A nanobody against a bacterial cytokinin riboside 5'-monophosphate phosphoribohydrolase

A surface of prolines, alanines and valines gives a binder little to grip, because these side chains are small and cannot form hydrogen bonds. That is the problem at this site on cytokinin riboside 5'-monophosphate phosphoribohydrolase from Rhodospirillales, where a short strand and a neighboring helix are bordered by polar and charged residues. The binder is a nanobody of 125 residues. All structures and changes in binding described here are computed, not measured.

Target sequence: MSPVKSLCVFCGASTPKDPRFVEAAARFGRLLAAERIELVYGGGALGLMGTIARACRDNGGRVVGIIPTFLTKLEAKLEDIAETIEVETMHQRKRLMFERSEAFVVLPGGMGTLDETVEMTTWAQLQLHTKPIVLVDYLDYWQPFLALVDHVIATGFARPATRDIYTVVPDVAAVLPALAGLTIDHSPTPMPVAE

Starting nanobody: EVQLVESGGGLVQAGGSLRLFCAASGFTVSTHNMAWLRQAPGKRREWVAYIFSNGATAYADSVRDRFTISRDNAKNTVSLQMNSLKPEDTAIYFCAANPGSNFNMISTESQADHWGQGTQVTVSS

The predicted pose of the binder on its target:
Amino acid sequence: MSPVKSLCVFCGASTPKDPRFVEAAARFGRLLAAERIELVYGGGALGLMGTIARACRDNGGRVVGIIPTFLTKLEAKLEDIAETIEVETMHQRKRLMFERSEAFVVLPGGMGTLDETVEMTTWAQLQLHTKPIVLVDYLDYWQPFLALVDHVIATGFARPATRDIYTVVPDVAAVLPALAGLTIDHSPTPMPVAE
Amino acid sequence: EVQLVESGGGLVQAGGSLRLFCAASGFTVSTHNMAWLRQAPGKRREWVAYIFSNGATAYADSVRDRFTISRDNAKNTVSLQMNSLKPEDTAIYFCAANPGSNFNMISTESQADHWGQGTQVTVSS
């Protein structure tokens, strides 16, 4: 049985040189389709974003894309998915991605992926949500980020419990098993107001 | 003292089976996230199978449906049943462990609190 009905994926809009990153994104897209888990993502057709969305869609999965109008050309809005939601701002994008998902999965990516990840981390740290955040540390991609988090904690700018916000897995195949070991609130959860 | 000791490796023909064992001392396997990893000559170390402290399991795509990780709490061991073996499964196999509270899954030796010496599996064509 699938541990979640919907997942939000944060990942890069660029195509990295090592083809293994693209291959991992494609594998995860096929996995989501096979498990009938709705993919919620940023709506773009480029890089890992496009790879995972096409893999999910082309294998019969349901895909929801959320993209700001000002990014539709830059990220090349993906067509022919179950739902596309165009928004005005990055804040609205992140809010809807949060609201439409039971958990977050972070694949390799750039600064936009970091922005999304850190925002969900901050809301979890403030105890404003309990949705799992799974970092897919494929080929050790996220090790520098985890070292930065450790440094922030060690310097005293975050509590030790901040480390517990992330579940770190080595490959996409481990995401759903890891989620099955976590407590997931399946009730709809609106984006926390700046409260 | 904490130790992980692997056993059960050996030479087997393609299509055959082997069962690996990892005996733990100094901690209880049921409270830990346990992993099997492997390293073939000239290749990076890669994870093979994972069993979480809650009993959930995960398998690398290359071994899915052929390998089974399991835990025997009474003997404080973890095992890896390997069926339908292929020459590409030839590697040194390592057992590794982190406490169940550690959210970092094991993919390299530096990510593990405990790491075994390894056992060689060789699959002939």

Residues are numbered sequentially along each chain, not by an antibody scheme. At the start, the binder's CDR3 loop lies along the target strand: F103 rests on target T167, N104 on target V168, and M105 on target V168 through P170. In CDR2, F52 and A58 meet the target helix at P177 and A174, while framework residue W47 covers target P170 and D171. Each round mutates the binder and compares the variant with the running best, initially this starting design.

Round 1 tries F52->L + N54->L in CDR2, where F52 lies against target P177 and N54 grazes target A180 and G181. The pair is predicted to weaken binding. The model cannot place the variant reliably, so there are no new contacts to interpret.

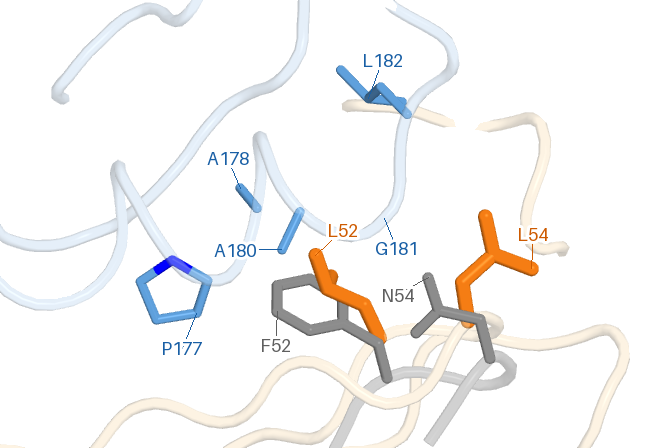
F52->L + N54->L near target P177, A178, A180 and G181, with old side chains gray, new ones orange and target residues blue. Here and below, any dashes link polar atoms that lie close in one sampled model; the text follows the consensus of the predictions, so the two can differ.

Round 2 moves to CDR3 with N104->H + M105->L. Both original residues touch target V168, and M105 also shares a backbone hydrogen bond with it and reaches V169 and P170. Predicted binding is weaker. No dependable pose emerges, and the loss could come from either mutation.

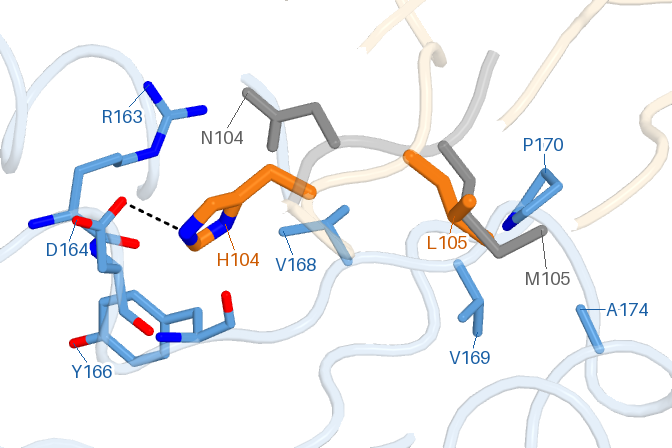
N104->H + M105->L beside target R163, V168, V169 and P170.

Round 3 combines F52->L + N104->V, changing the residues that rest on target P177 and V168. This variant is less likely to bind, by the model. Its position on the target is uncertain, which leaves the cause open.

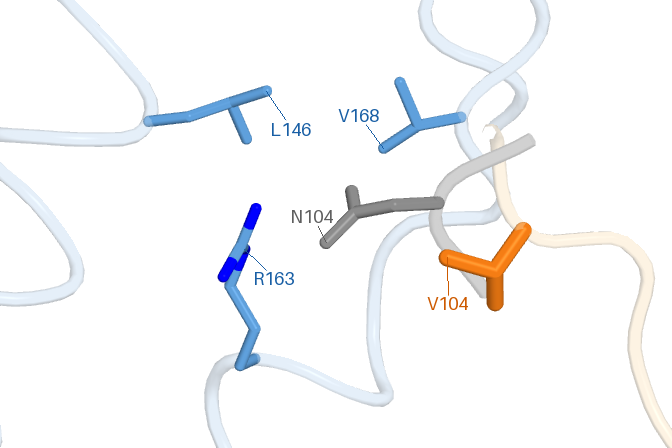
N104->V with target L146, R163 and V168.

Round 4 tests N104->G + T108->F. N104 leans on target V168, whereas T108 has no consistent partner. Predicted binding is about the same, and the starting design is kept. There is no trustworthy pose; the asparagine may contribute little, or the two effects may cancel.

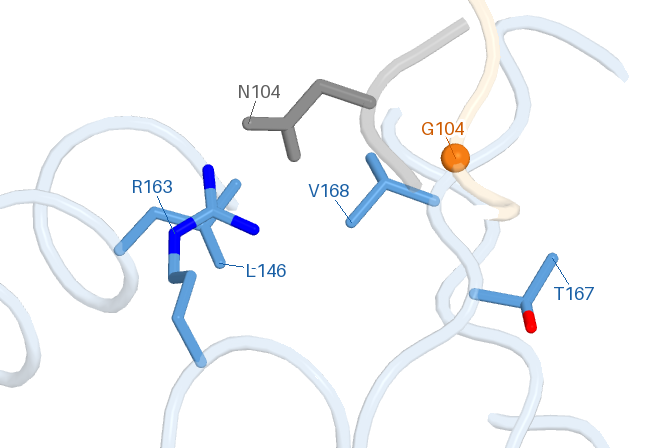
N104->G with target L146, R163, T167 and V168.

Round 5 makes T57->G at a CDR2 residue with no lasting target contact. The mutation is predicted to destabilize the complex. Contacts do not explain this, and the variant has no clear pose, but glycine's flexibility may loosen the segment that presents neighboring A58.

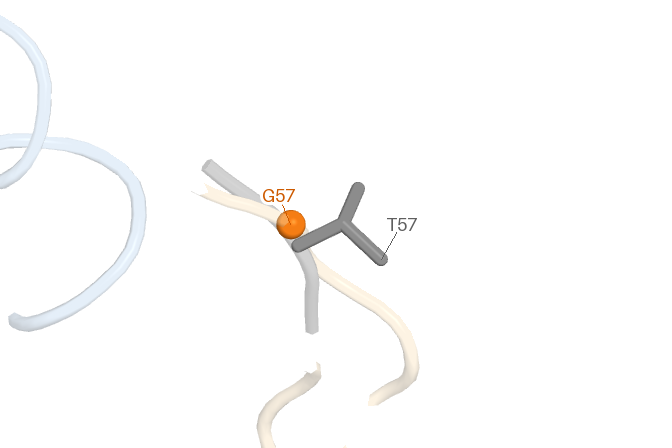
T57->G, with no target residue near enough to draw.

Round 6 tries F52->V alone, replacing the ring that sits on target P177. The variant is predicted to bind more weakly. Its placement is unresolved, but aromatic faces pack well against proline, and a smaller aliphatic group probably covers it poorly. That would also fit both variants with leucine here.

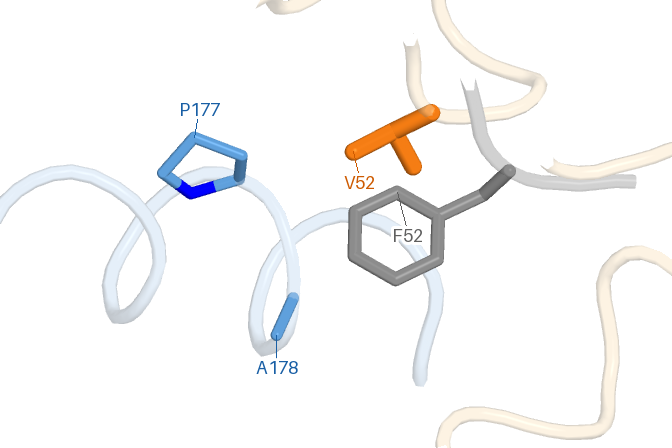
F52->V beside target P177 and A178.

Round 7 isolates N54->L, at the light contact with target A180 and G181. Predicted binding weakens, again without a reliable structure. Leucine cannot hydrogen bond through its side chain, so a polar residue may better suit the exposed backbone at this helix end.

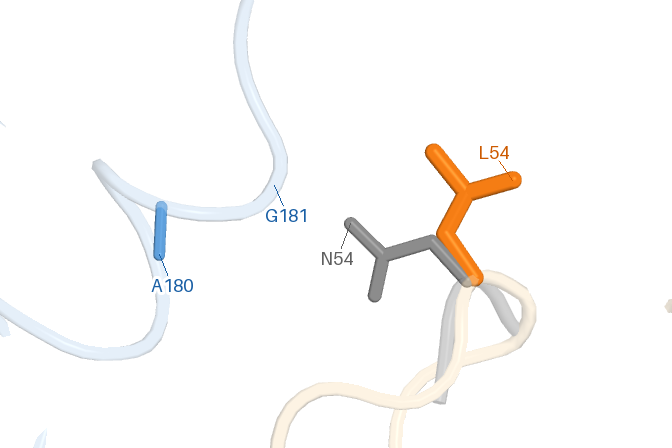
N54->L laid onto the earlier design's pose, near target A180 and G181.

Round 8 makes N104->D, next to target V168. The mutation is predicted to weaken binding, and the model settles on no pose. Aspartate has nearly the shape of asparagine, so the likely cost is its negative charge, which is hard to bury against valine.

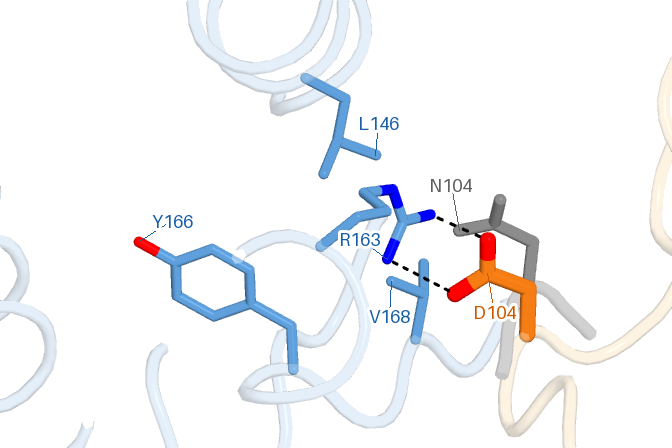
N104->D among target L146, R163, Y166 and V168.

Round 9 tests F103->D + Q111->D. F103 lies on target T167, and Q111 brushes target Q143. By the model, binding becomes less likely. No firm pose is available, though the new carboxylates might be repelled by nearby target acids such as D164 and D140.

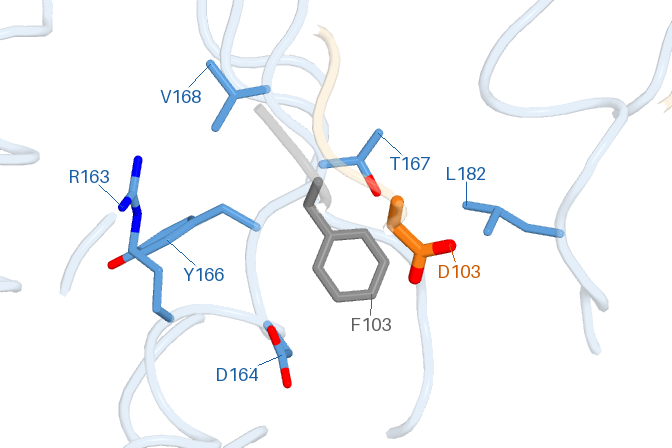
F103->D near target D164, Y166, T167 and V168.

Round 10 tries F103->K, again replacing the ring on target T167. Predicted binding is far stronger, and this variant becomes the running best. K103 hydrogen bonds to the backbone of target D164, lies along Y166 and T167, and pairs its own backbone with that of V168. Elsewhere, binder N54 gains a hydrogen bond to the backbone of target A180 and binder D61 meets target R27, while W47 loses target D171 and M105 stops packing against target V168.

Lysine probably suits this spot because its hydrocarbon stem can still pack while its amine donates a hydrogen bond. Target D164 lies near the end of a short helix, where backbone carbonyls tend to welcome positive charge.

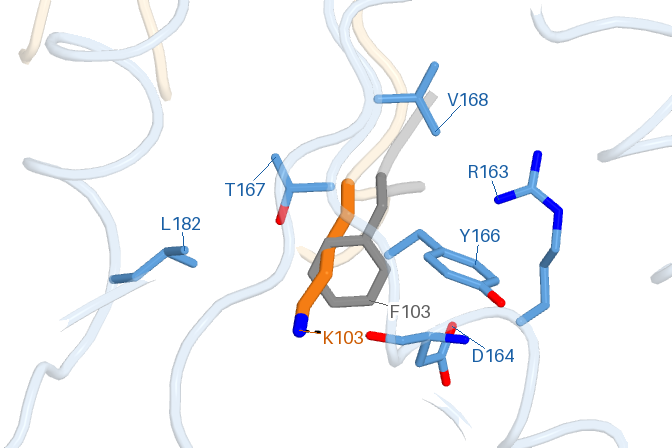
F103->K near target D164, Y166, T167 and V168.

Round 11 adds T108->K + Q111->Y to the K103 design, in which T108 only skims target D140 and Q111 target Q143. The pair is predicted to stabilize the complex and is carried forward. K108 forms a salt bridge with D140, and Y111 a hydrogen bond with Q143, although binder D61 and N104 lose their packing on target R27 and V168. Longer side chains seem to turn glancing contacts into specific ones, but this round cannot divide the credit.

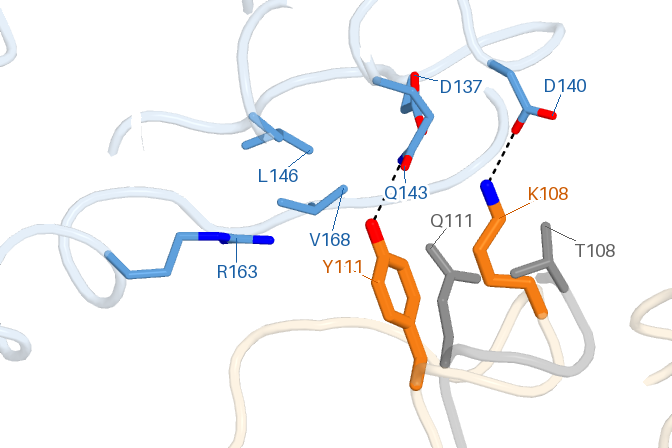
T108->K + Q111->Y with target D137, D140, Q143 and L146.

Round 12 makes T57->W + K103->W. T57 now just reaches target P177, while K103 touches target D164 and Y166 and hydrogen bonds to the backbones of D164 and V168. The variant is predicted to bind far more weakly and has no convincing pose. Losing the lysine amine is a plausible cause, since phenylalanine also ranks well below lysine here, but the bulk of W57 may contribute.

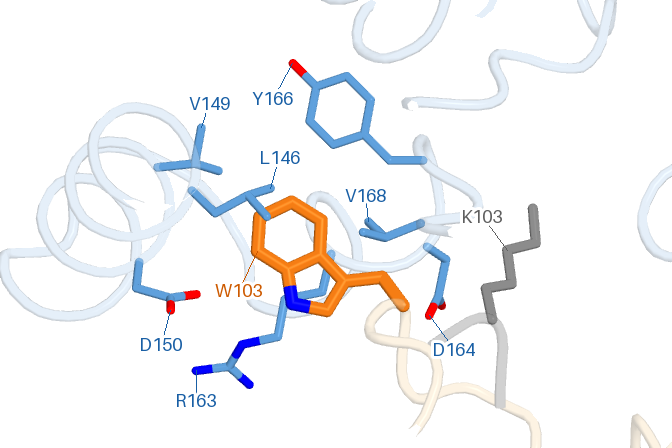
K103->W among target L146, R163, D164, Y166 and V168.

Round 13 tests Y59->A, at a CDR2 residue in marginal contact with target A173. Predicted binding is essentially unchanged, and the running best keeps its tyrosine. Alanine makes the same faint contact, suggesting that the ring does little for the interface.

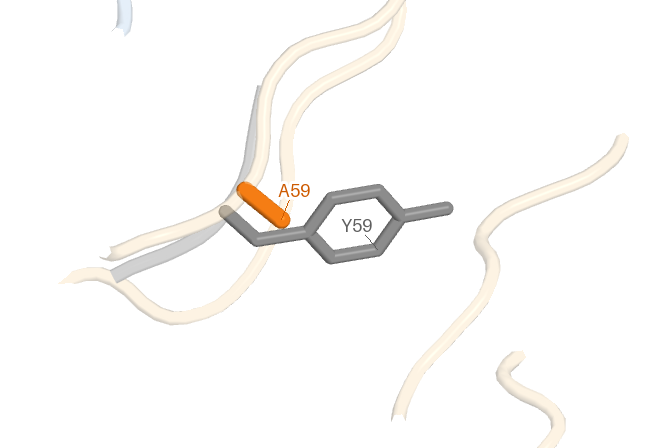
Y59->A, with no target residue close enough to be shown.

Round 14 combines A58->V + K108->S. A58 sits against target A174 and P177, and K108 pairs with target D140. Together the mutations are predicted to weaken binding. V58 touches target A173 and A174 but not P177, S108 has no stable partner, and binder N104 regains target V168. Either the missing salt bridge or the altered fit on the helix could be responsible.

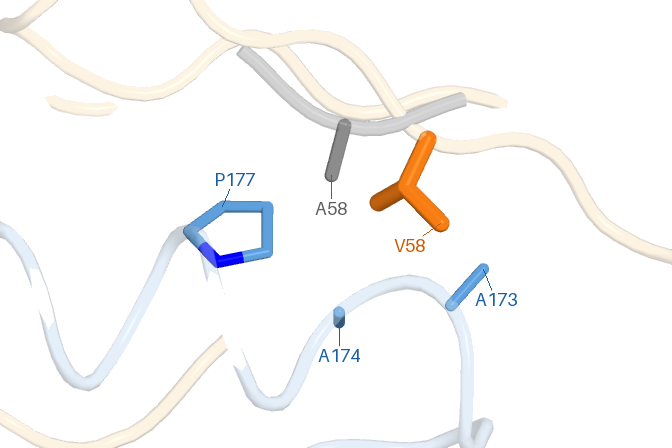
A58->V against target A173, A174 and P177.

Round 15 changes only that alanine on target A174 and P177, with A58->L. Predicted binding is much weaker. Like valine, leucine contacts target A173 and A174 and gives up P177. Over in CDR3, M105 also loses target V169 and A174. A larger residue at position 58 probably acts as a wedge, holding other parts of the binder away from the surface.

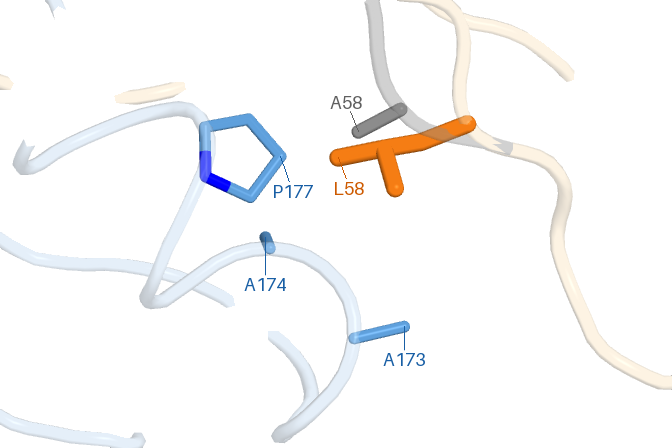
A58->L against target A173, A174 and P177.

Round 16 tries M105->I. The methionine spans target V169, P170 and A174, with a backbone hydrogen bond to V168. This mutation is predicted to destabilize the complex greatly. Isoleucine keeps the hydrogen bond and touches V169 and P170, but misses A174, and binder K103 loses its packing on target D164. Methionine's long, unbranched chain appears to bridge strand and helix in a way that branched residues cannot, consistent with the leucine variant in round 2.

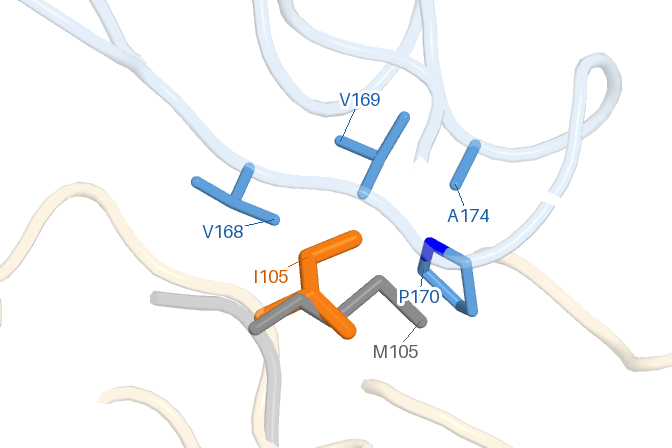
M105->I with target V168, V169, P170 and A174.

Round 17 makes Y111->R, replacing the tyrosine that hydrogen bonds to target Q143. The variant is predicted to bind more weakly. Arginine forms a salt bridge with target D137 instead, while binder N104 regains target V168 and K103 no longer packs against target D164. An exposed salt bridge may not repay the cost of ordering a flexible side chain and abandoning Q143.

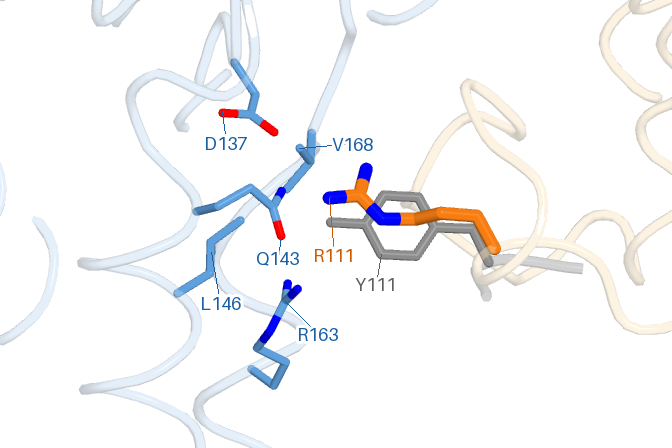
Y111->R near target D137, Q143 and L146.

Round 18 tests N104->Y, where the asparagine in the running best hydrogen bonds to target R163. The variant is predicted to bind more tightly and becomes the running best. Y104 nestles against target L146, R163 and V168 and hydrogen bonds to the backbone of R163. Tyrosine probably fills a largely nonpolar space while still offering a polar tip. Histidine, valine, glycine and aspartate all lack its reach, although they were tried in the starting design, and only aspartate alone.

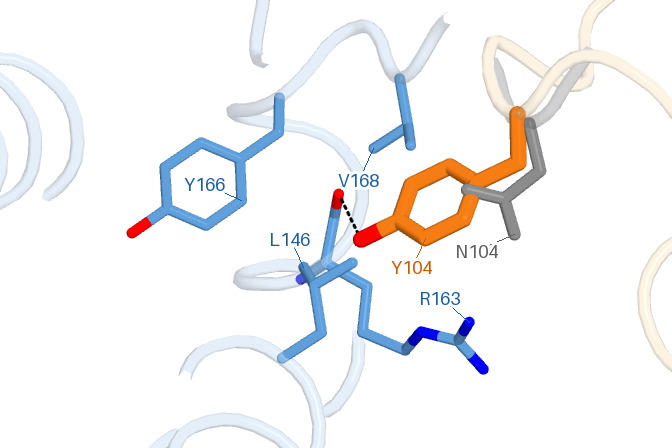
N104->Y among target L146, R163, Y166 and V168.

The best design overall carries F103->K + N104->Y + T108->K + Q111->Y. Its predicted binding is far stronger than that of the start, and its interface is modelled with confidence.

Final nanobody: EVQLVESGGGLVQAGGSLRLFCAASGFTVSTHNMAWLRQAPGKRREWVAYIFSNGATAYADSVRDRFTISRDNAKNTVSLQMNSLKPEDTAIYFCAANPGSNKYMISKESYADHWGQGTQVTVSS

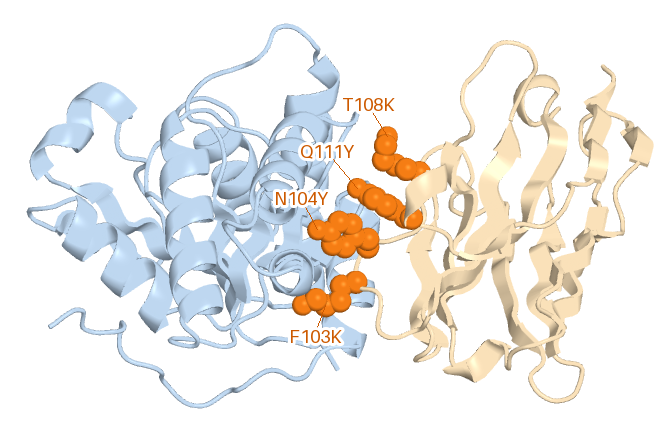
The whole final complex, with the target pale blue, the binder pale orange and the side chains that differ from the start as orange spheres.

The predictions favor a binder whose CDR3 pairs with the backbone of target V168 through positions 103 and 105. They favor lysine at 103 to reach the backbone of target D164, tyrosine at 104 to cover target L146, R163 and V168, and methionine at 105 to stretch across target V169, P170 and A174. At the polar rim, the favored design meets target D140 with the positive charges of K108 and framework R44, and target Q143 with Y111.

Along the target helix, the model prefers an aromatic ring at binder position 52 over P177 and A178, a hydrogen-bonding residue at 54 for the backbone of A180, and a small alanine at 58, with binder W47 covering target P170 nearby. Position 59 tolerates losing its ring. The changes to avoid for predicted binding are bulk at 58, branching at 105, a smaller aliphatic residue at 52, leucine at 54, glycine at 57, aspartate at 104, arginine at 111, and an aromatic ring in place of the lysine at 103.